# Tuning a nanobody against a Paenibacillus DUF5659 protein

The target is a DUF5659 domain-containing protein from Paenibacillus. The site is mostly helical, with leucines and a tyrosine among polar and charged residues, and loops alongside.

Target sequence: MFSENEFYYCYSMKLFKFLRMDRNISFICSGLHEKSMQKFWQFKRTEDLNKALLDFSQRHYESNKQ

Starting nanobody: QVQLVESGGGLVQPGGSLRLSCAASGFTFNSYLMGWFRQDPGKEREFVAALLEGSTTAAYADSVKGRFTISRDNAKNTLYLQMNNPKPEDTAVYYCARTRPGYVTVNPDDYDYWGQGTQVTVSS

Predicted complex (target, then binder):
């Protein structure tokens, strides 16, 4: 059985803006990775999040095709 | 051991239909995003369709939208691609693939297991 509380950690400002501003998906918290000091946003892995991640991936993939 | 085995390819006429199958074993089938890709000789693999784990939510390449449908049967551990109204441009080797754990992506570089492929040829 997979974890129902699985989380997604976003380290990309572009992706964060898409999730928050285009898709209105709220994050749980944000912070800095202790070793790398990279900013991240923690999201609960929901159906809505996974749909948004898939859509973002497709837009990126299709825009980069030769 | 993870295995993906495609079947159902062959010769199909434009405007007909064909259903590809991908039998999966060696992993918890419904826990991964699965995809179909295709490749012409000498070219890179091209995204065709992807299906979210535990869901009917899918993404499709623009070139196949409205004609192809991805689905899965969790009881049979089988992924499907229903190809309606195929065109000569759809001629390719079709591959079934599984993402890396936790990935939600249509980029072939992020898929870690691939089937052997099945040839689909669309002719008059």
């Amino acid at each position: 059985m997979f974890s129902e509380n699985e989380f997604y950690y976003c380290y990309s400002m572009k992706l964060f803006k898409f999730l928050r501003m285009d898709r209105n998906i709220s994050f749980i918290c944000s912070g800095l990775h202790e070793k790398s000091m990279q900013k991240f946003w923690q999201f609960k892995r929901t159906e809505d999040l996974n749909k948004a991640l898939l859509d973002f991936s497709q837009r990126h993939y299709e825009s980069n095709k030769q | 051991q993870v295995q993906l085995v495609e079947s159902g390819g062959g010769l199909v006429q434009p405007g007909g239909s064909l259903r590809l199958s991908c039998a999966a074993s060696g992993f918890t089938f419904n826990s991964y995003l699965m995809g179909w890709f295709r490749q012409d000789p000498g070219k890179e693999r091209e995204f065709v369709a992807a299906l979210l784990e535990g869901s009917t939510t899918a993404a499709y390449a623009d070139s196949v939208k409205g004609r192809f449908t991805i689905s899965r049967d969790n009881a049979k551990n089988t992924l499907y691609l229903q190809m309606n109204n195929p065109k000569p441009e759809d001629t390719a080797v079709y591959y079934c693939a599984r993402t890396r754990p936790g990935y939600v992506t249509v980029n072939p570089d992020d898929y870690d297991y691939w089937g052997q492929g099945t040839q689909v040829t669309v002719s008059s």

Numbering is sequential along each chain, not by an antibody scheme. Each effect rests on a model's assessment of the interface, so structures and outcomes alike are computed, not measured.

Initially, the binder's CDR2 loop meets target E47, N50, K51 and L54. Its CDR3 loop reaches from target R45 to Y61, and its framework touches target Q58, Y61 and K65.

## Round 1: L52Y

Does L52Y undermine what the starting design does well? No, it is predicted to keep pace.

In CDR2, L52 rests against target N50 and L54. Tyrosine keeps N50 and exchanges L54 for a hydrogen bond to target R45, while the binder's own R45 gains a backbone hydrogen bond to target Y61. These changes may cancel out. The starting design remains the running best.

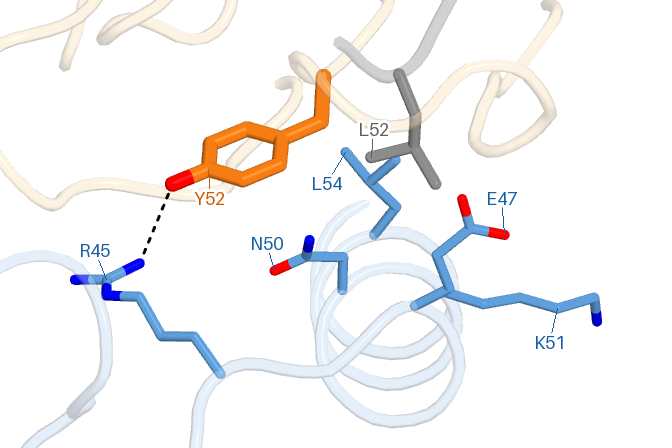
L52Y, with the old side chain gray, the new one orange, and target R45, E47, N50, K51 and L54 blue. Only one of the repeated predictions is pictured each time, with dashes for its possible hydrogen bonds; the description keeps to bonds found in a majority of the models.

## Round 2: T57Y

What is the net effect of T57Y on binding? A predicted gain.

This CDR2 threonine touches target K51 and hydrogen bonds to E47. Tyrosine lies across K51, L54 and D55, bonding to D55 instead. Its broad ring probably covers enough helix to outweigh the loss of the E47 bonds from both this position and binder S55. T57Y is carried forward.

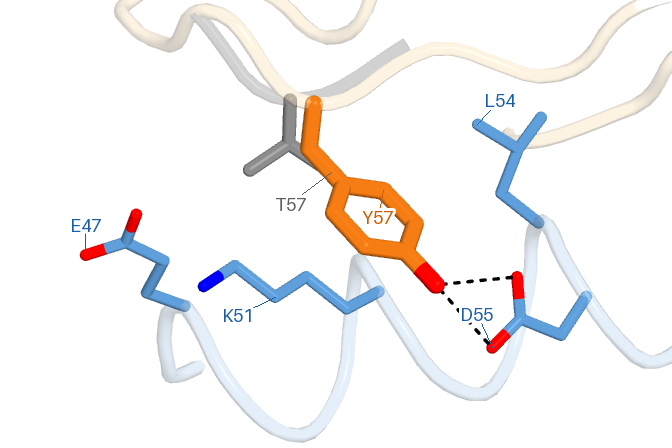
T57Y beside target E47, K51, L54 and D55.

## Round 3: A59W

Does binding go down after A59W? Yes, it is predicted to fall sharply.

In CDR2, A59 sits against target L54. Tryptophan adds contact with D55 and a hydrogen bond to Q58, but binder F47 loses its hold on target Q58 and Y61. The bulky ring may push the framework away. Alanine stays.

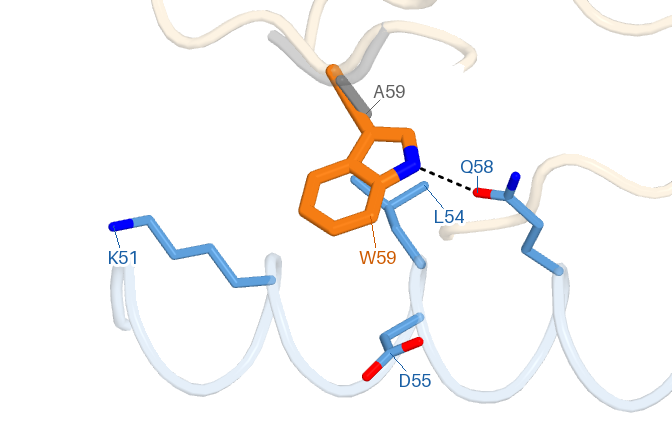
A59W near target K51, L54, D55 and Q58, with the old binder laid onto the new pose.

## Round 4: G102A

Is G102A expected to increase affinity? No, little change is expected.

Both residues at this CDR3 position make a backbone hydrogen bond to target R45, and the added methyl finds no new partner. The running best is unchanged.

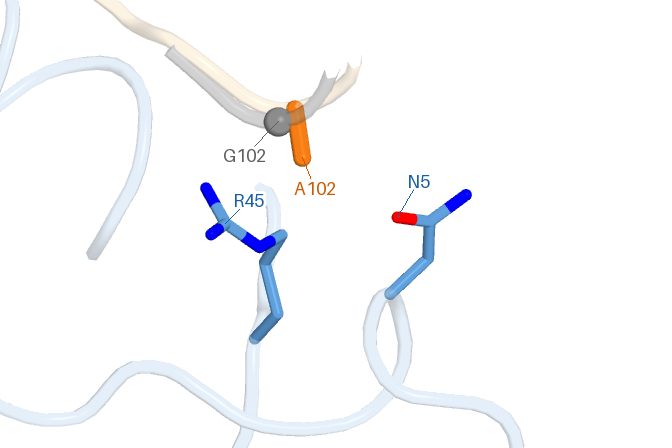
G102A beside target N5 and R45.

## Round 5: G102W and N107T

Are G102W and N107T likely to reinforce the interaction? Yes, the modelled interaction strengthens.

W102 keeps the backbone bond to target R45 and reaches E4 and N5. Further along CDR3, T107 grazes target S57, whereas N107 lay against Y61. Binder D62 gains hydrogen bonds to target Q58 and E62, while binder F47 and P108 lose contact with Q58 and Y61, respectively. Neither mutation can be credited alone, and both are kept.

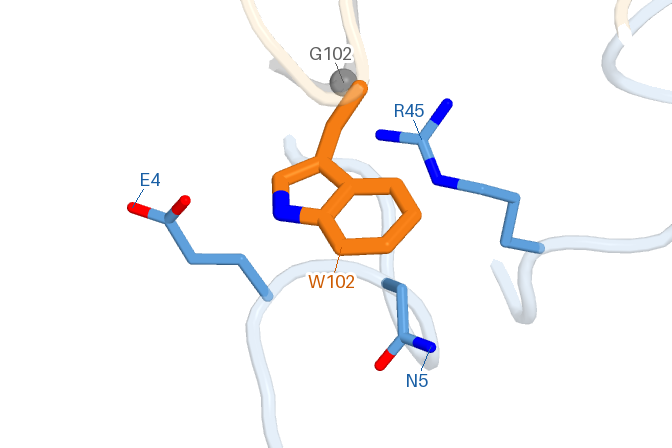
G102W beside target E4, N5 and R45.

## Round 6: F29I

Does F29I undermine the running best? No, predicted binding holds level.

Neither residue at this CDR1 position touches the target consistently. Binder S55 regains its hydrogen bond to target E47 without evident benefit, and the mutation is set aside.

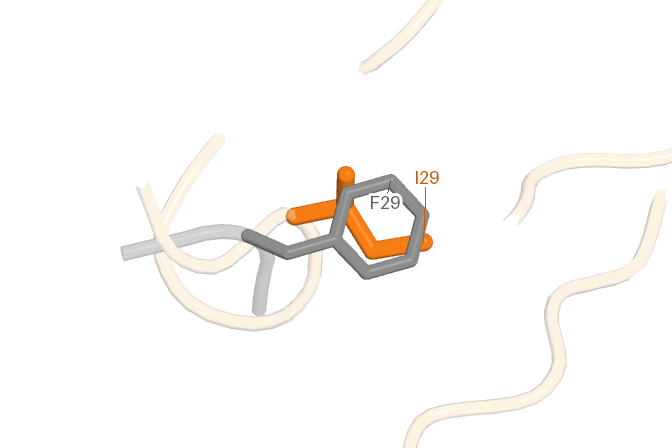
F29I, with no target residue close enough to draw.

## Round 7: Y57T, T99V, W102G and T107D

What do Y57T, T99V, W102G and T107D do to binding overall? They bring a predicted loss.

Binder position 57 trades target L54 and D55 for a hydrogen bond to E47. G102 gives up target E4 and N5 and only brushes R45. D107 meets target Y61, while CDR3 position 99 has no stable contact either way. Binder D62 also loses its bond to target Q58. Removing two rings plausibly costs packing, though no mutation is isolated. None is kept.

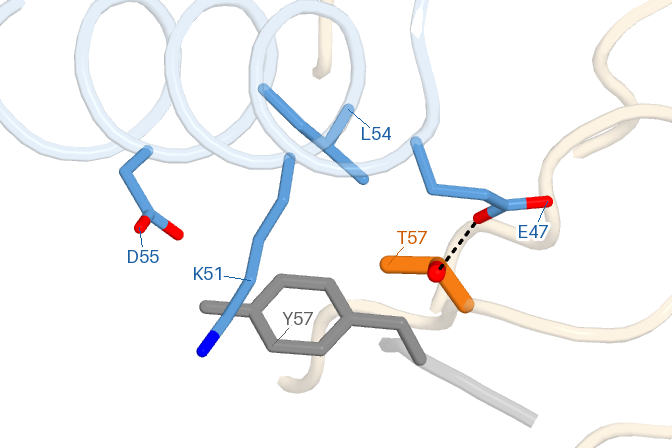
Y57T beside target E47, K51, L54 and D55.

## Round 8: Y57T and W102N

Does binding drop with Y57T and W102N? Yes, the predicted drop is large.

T57 retains only target K51, and N102 merely skims target N5 and Y8, without the backbone bond to R45. Binder A59 and D62 also lose contacts with target Q58. Weakening both loops together may loosen the whole interface. The running best stands.

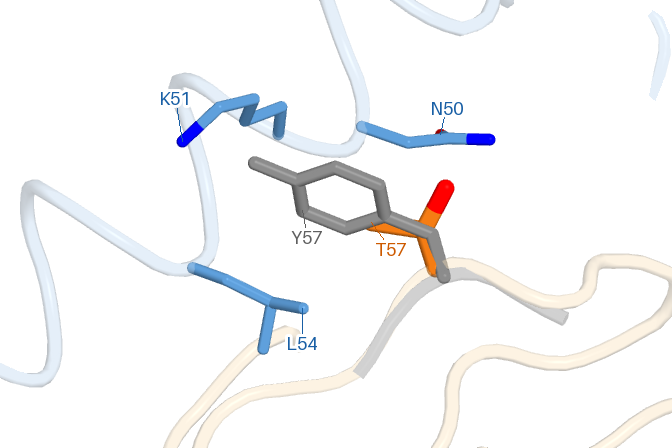
Y57T near target N50, K51 and L54, with the old binder laid onto the new pose.

## Round 9: L33V, W102L, Y103L and P108R

Should L33V, W102L, Y103L and P108R increase affinity? Yes, an increase is expected.

L102 loses target E4 but keeps N5 and the backbone bond to R45, so a ring seems unnecessary here. In CDR1, L33V removes a faint touch on target L54. CDR3 positions 103 and 108 have no lasting contact before or after, and binder F47 loses its backbone bond to target Y61. The contacts do not explain the gain. All four mutations join the running best.

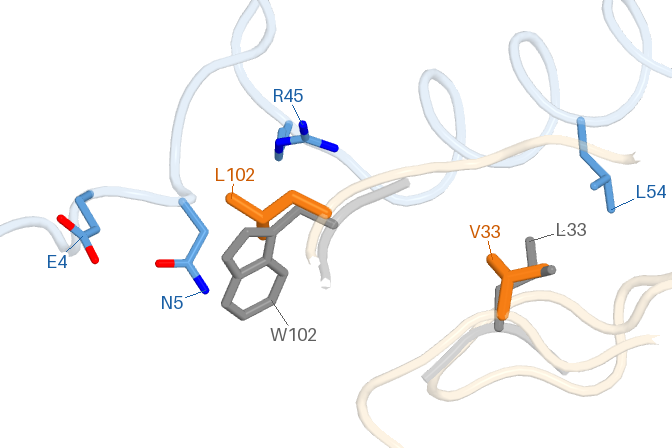
W102L and L33V with target E4, N5, R45 and L54.

## Round 10: A59M

Is A59M likely to reinforce the interaction? No, it is predicted to weaken it severely.

A59 now nestles against target L54 and Q58. The methionine variant cannot be placed reliably, so its contacts are unknown. As with tryptophan, lack of room is a plausible cause. Alanine stays.

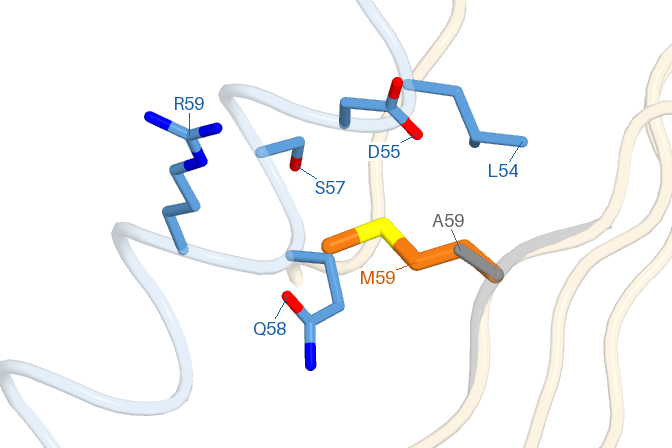
A59M laid onto the earlier design's pose, near target L54, D55, S57, Q58 and R59.

## Round 11: T105W

Does T105W undermine what the running best does well? Yes, predicted binding suffers badly.

In CDR3, T105 hydrogen bonds to target S57. Tryptophan removes the hydroxyl and adds considerable bulk. Either could matter, but no dependable bound structure emerges to distinguish them. The mutation is dropped.

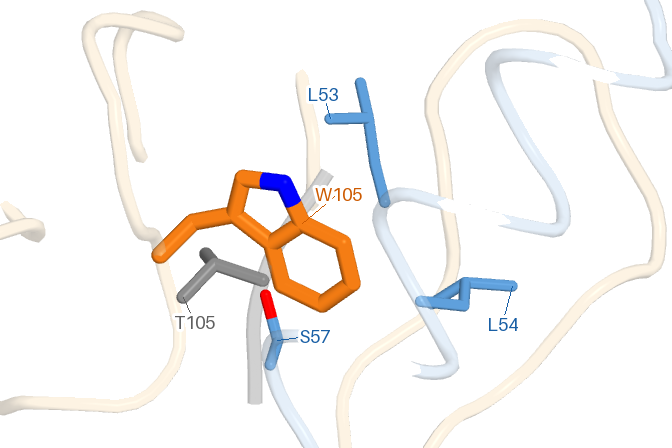
T105W with target L53, L54 and S57.

## Round 12: T99A

What is the net effect of T99A? Essentially none is predicted.

Neither residue at binder position 99 engages the target steadily. Binder T105 loses its bond to target S57, and binder V106 its contact with Y61, suggesting that neither contact is indispensable. The running best keeps T99.

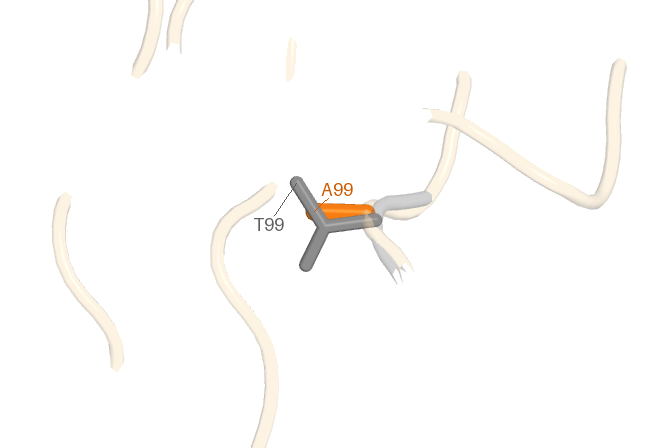
T99A, with no target residue near enough to show.

## Round 13: Y57F, L102N, V104N and T107V

Does binding go down after Y57F, L102N, V104N and T107V? Yes, it is predicted to decline.

F57 preserves the ring's packing but loses the hydrogen bond to target D55. In CDR3, N102 and N104 keep their predecessors' contacts and add hydrogen bonds to target N5 and R45, respectively. V107, like threonine, only grazes target S57. The missing hydroxyl or the cost of burying polar amides may outweigh the new bonds. None is carried forward.

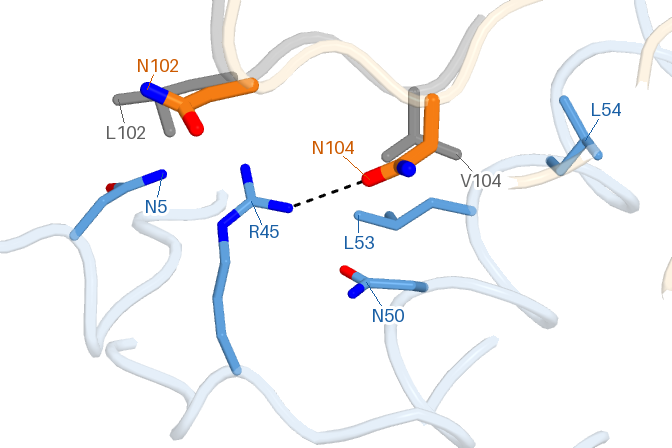
V104N and L102N with target N5, R45, N50, L53 and L54.

## Round 14: V104H

Is V104H expected to raise affinity? No, it is expected to stay about level.

V104 lies against target N50, L53 and L54. Histidine keeps the first two and hydrogen bonds to N50, but both it and binder Y57 lose L54. This looks like an even trade, and valine stays.

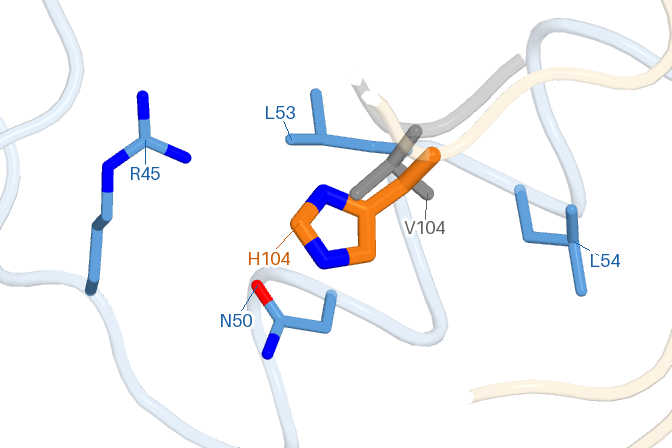
V104H beside target R45, N50, L53 and L54.

## Round 15: L52Q, A58Y, A59F and T105W

Are L52Q, A58Y, A59F and T105W likely to reinforce the interaction? No, predicted binding is far weaker.

Beforehand, binder L52 meets target N50 and K51, its CDR2 neighbor A58 brushes L54, A59 touches L54 and Q58, and T105 bonds to S57. The variant has no trustworthy placement. It repeats T105W and enlarges position 59, each unfavorable alone, so L52Q and A58Y cannot be judged. All are discarded.

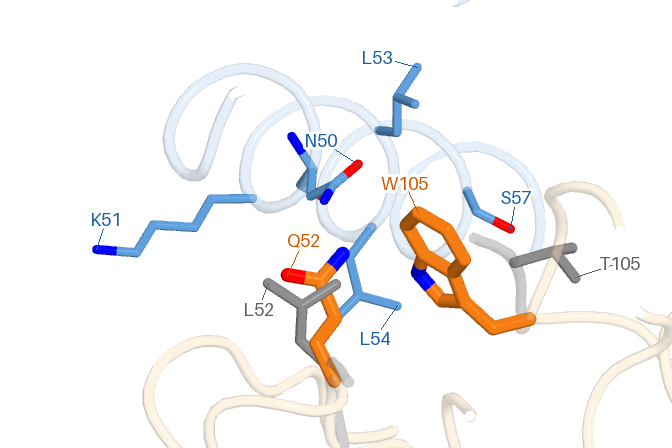
T105W and L52Q laid onto the earlier design's pose, near target N50, K51, L53, L54 and S57.

## Round 16: T56D and T99A

Do T56D and T99A undermine the running best? No, the variant is predicted to keep pace.

Neither position 56, in CDR2, nor position 99 has a stable target contact before or after. The bond from binder T105 to target S57 again disappears without apparent cost, hinting that bulk is the problem with T105W. Neither mutation is kept.

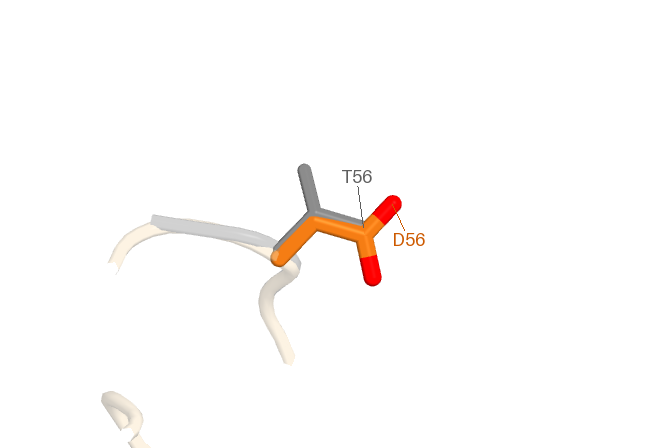
T56D, with no target residue close enough to draw.

## Round 17: L52I and V106L

What is the net effect of L52I and V106L? A large predicted loss in binding.

L52 rests on target N50 and K51. V106, in CDR3, fits against target S57, Q58 and Y61, with a backbone hydrogen bond to S57. The variant finds no convincing bound arrangement. Both mutations preserve hydrophobicity, so shape probably matters at one or both positions. The running best stands.

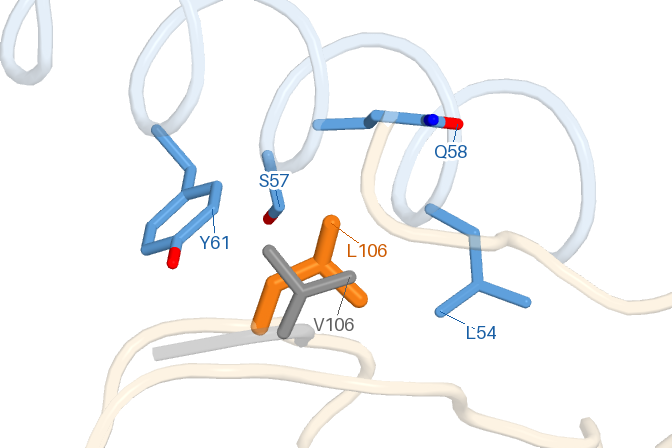
V106L with target L54, S57, Q58 and Y61.

## Round 18: S55Y, A59R, L102F and V106I

Does binding fall with S55Y, A59R, L102F and V106I? Yes, it is predicted to fall steeply.

In CDR2, Y55 leans on target E47, which serine barely reached. Binder R59 adds a salt bridge to target D55 and a hydrogen bond to Q58, F102 adds target E4, and I106 keeps valine's contacts. Binder D62 loses its bond to Q58. The added contacts do not explain the loss, though it fits the other enlargements of position 59. None is kept.

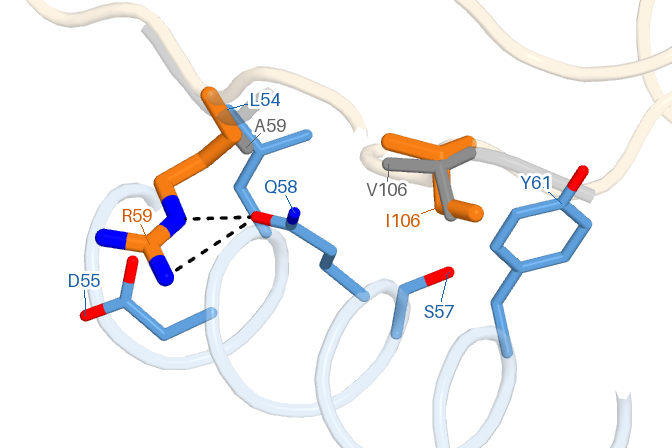
V106I and A59R with target L54, D55, S57, Q58 and Y61.

## The final design

The overall best comes from round 9 and is predicted to bind far better than the start, with a confidently modelled interface. It carries L33V, T57Y, G102L, Y103L, N107T and P108R.

Final sequence: QVQLVESGGGLVQPGGSLRLSCAASGFTFNSYVMGWFRQDPGKEREFVAALLEGSTYAAYADSVKGRFTISRDNAKNTLYLQMNNPKPEDTAVYYCARTRPLLVTVTRDDYDYWGQGTQVTVSS

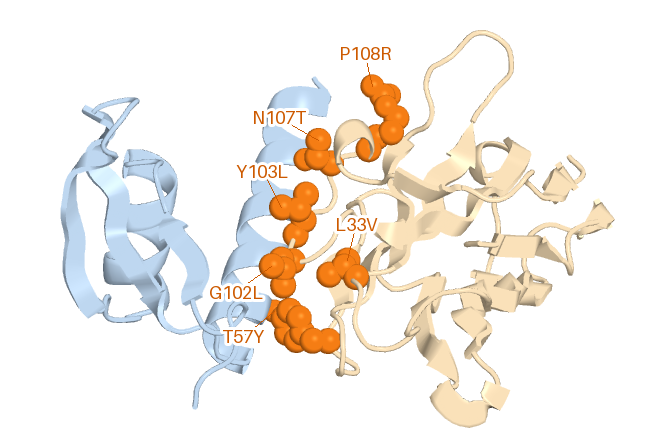
The final complex, with the target pale blue, the binder pale orange and side chains that differ from the start as orange spheres.

## What this target wants

The predictions favor close packing along the target helix from N50 to Y61. The clearest gain is tyrosine at binder position 57, covering target K51, L54 and D55 and hydrogen bonding to D55. Nearby, they favor alanine at binder position 59 and accept leucine or tyrosine at 52. Framework F47, Y60 and D62 extend the interface over target Q58, Y61 and E62.

In CDR3, the favored designs place leucine or tryptophan at 102, touching target N5 while preserving the backbone bond to R45. Binder position 104 accepts valine or histidine against target N50 and L53, and compact T105 and V106 suit the surface around S57.

The predictions argue against bulk at binder positions 59 and 105, removing the large side chains at 57 and 102 together, and pairing L52I with V106L. Extra hydrogen bonds or a salt bridge do not reliably improve predicted binding, and a close fit appears to matter more.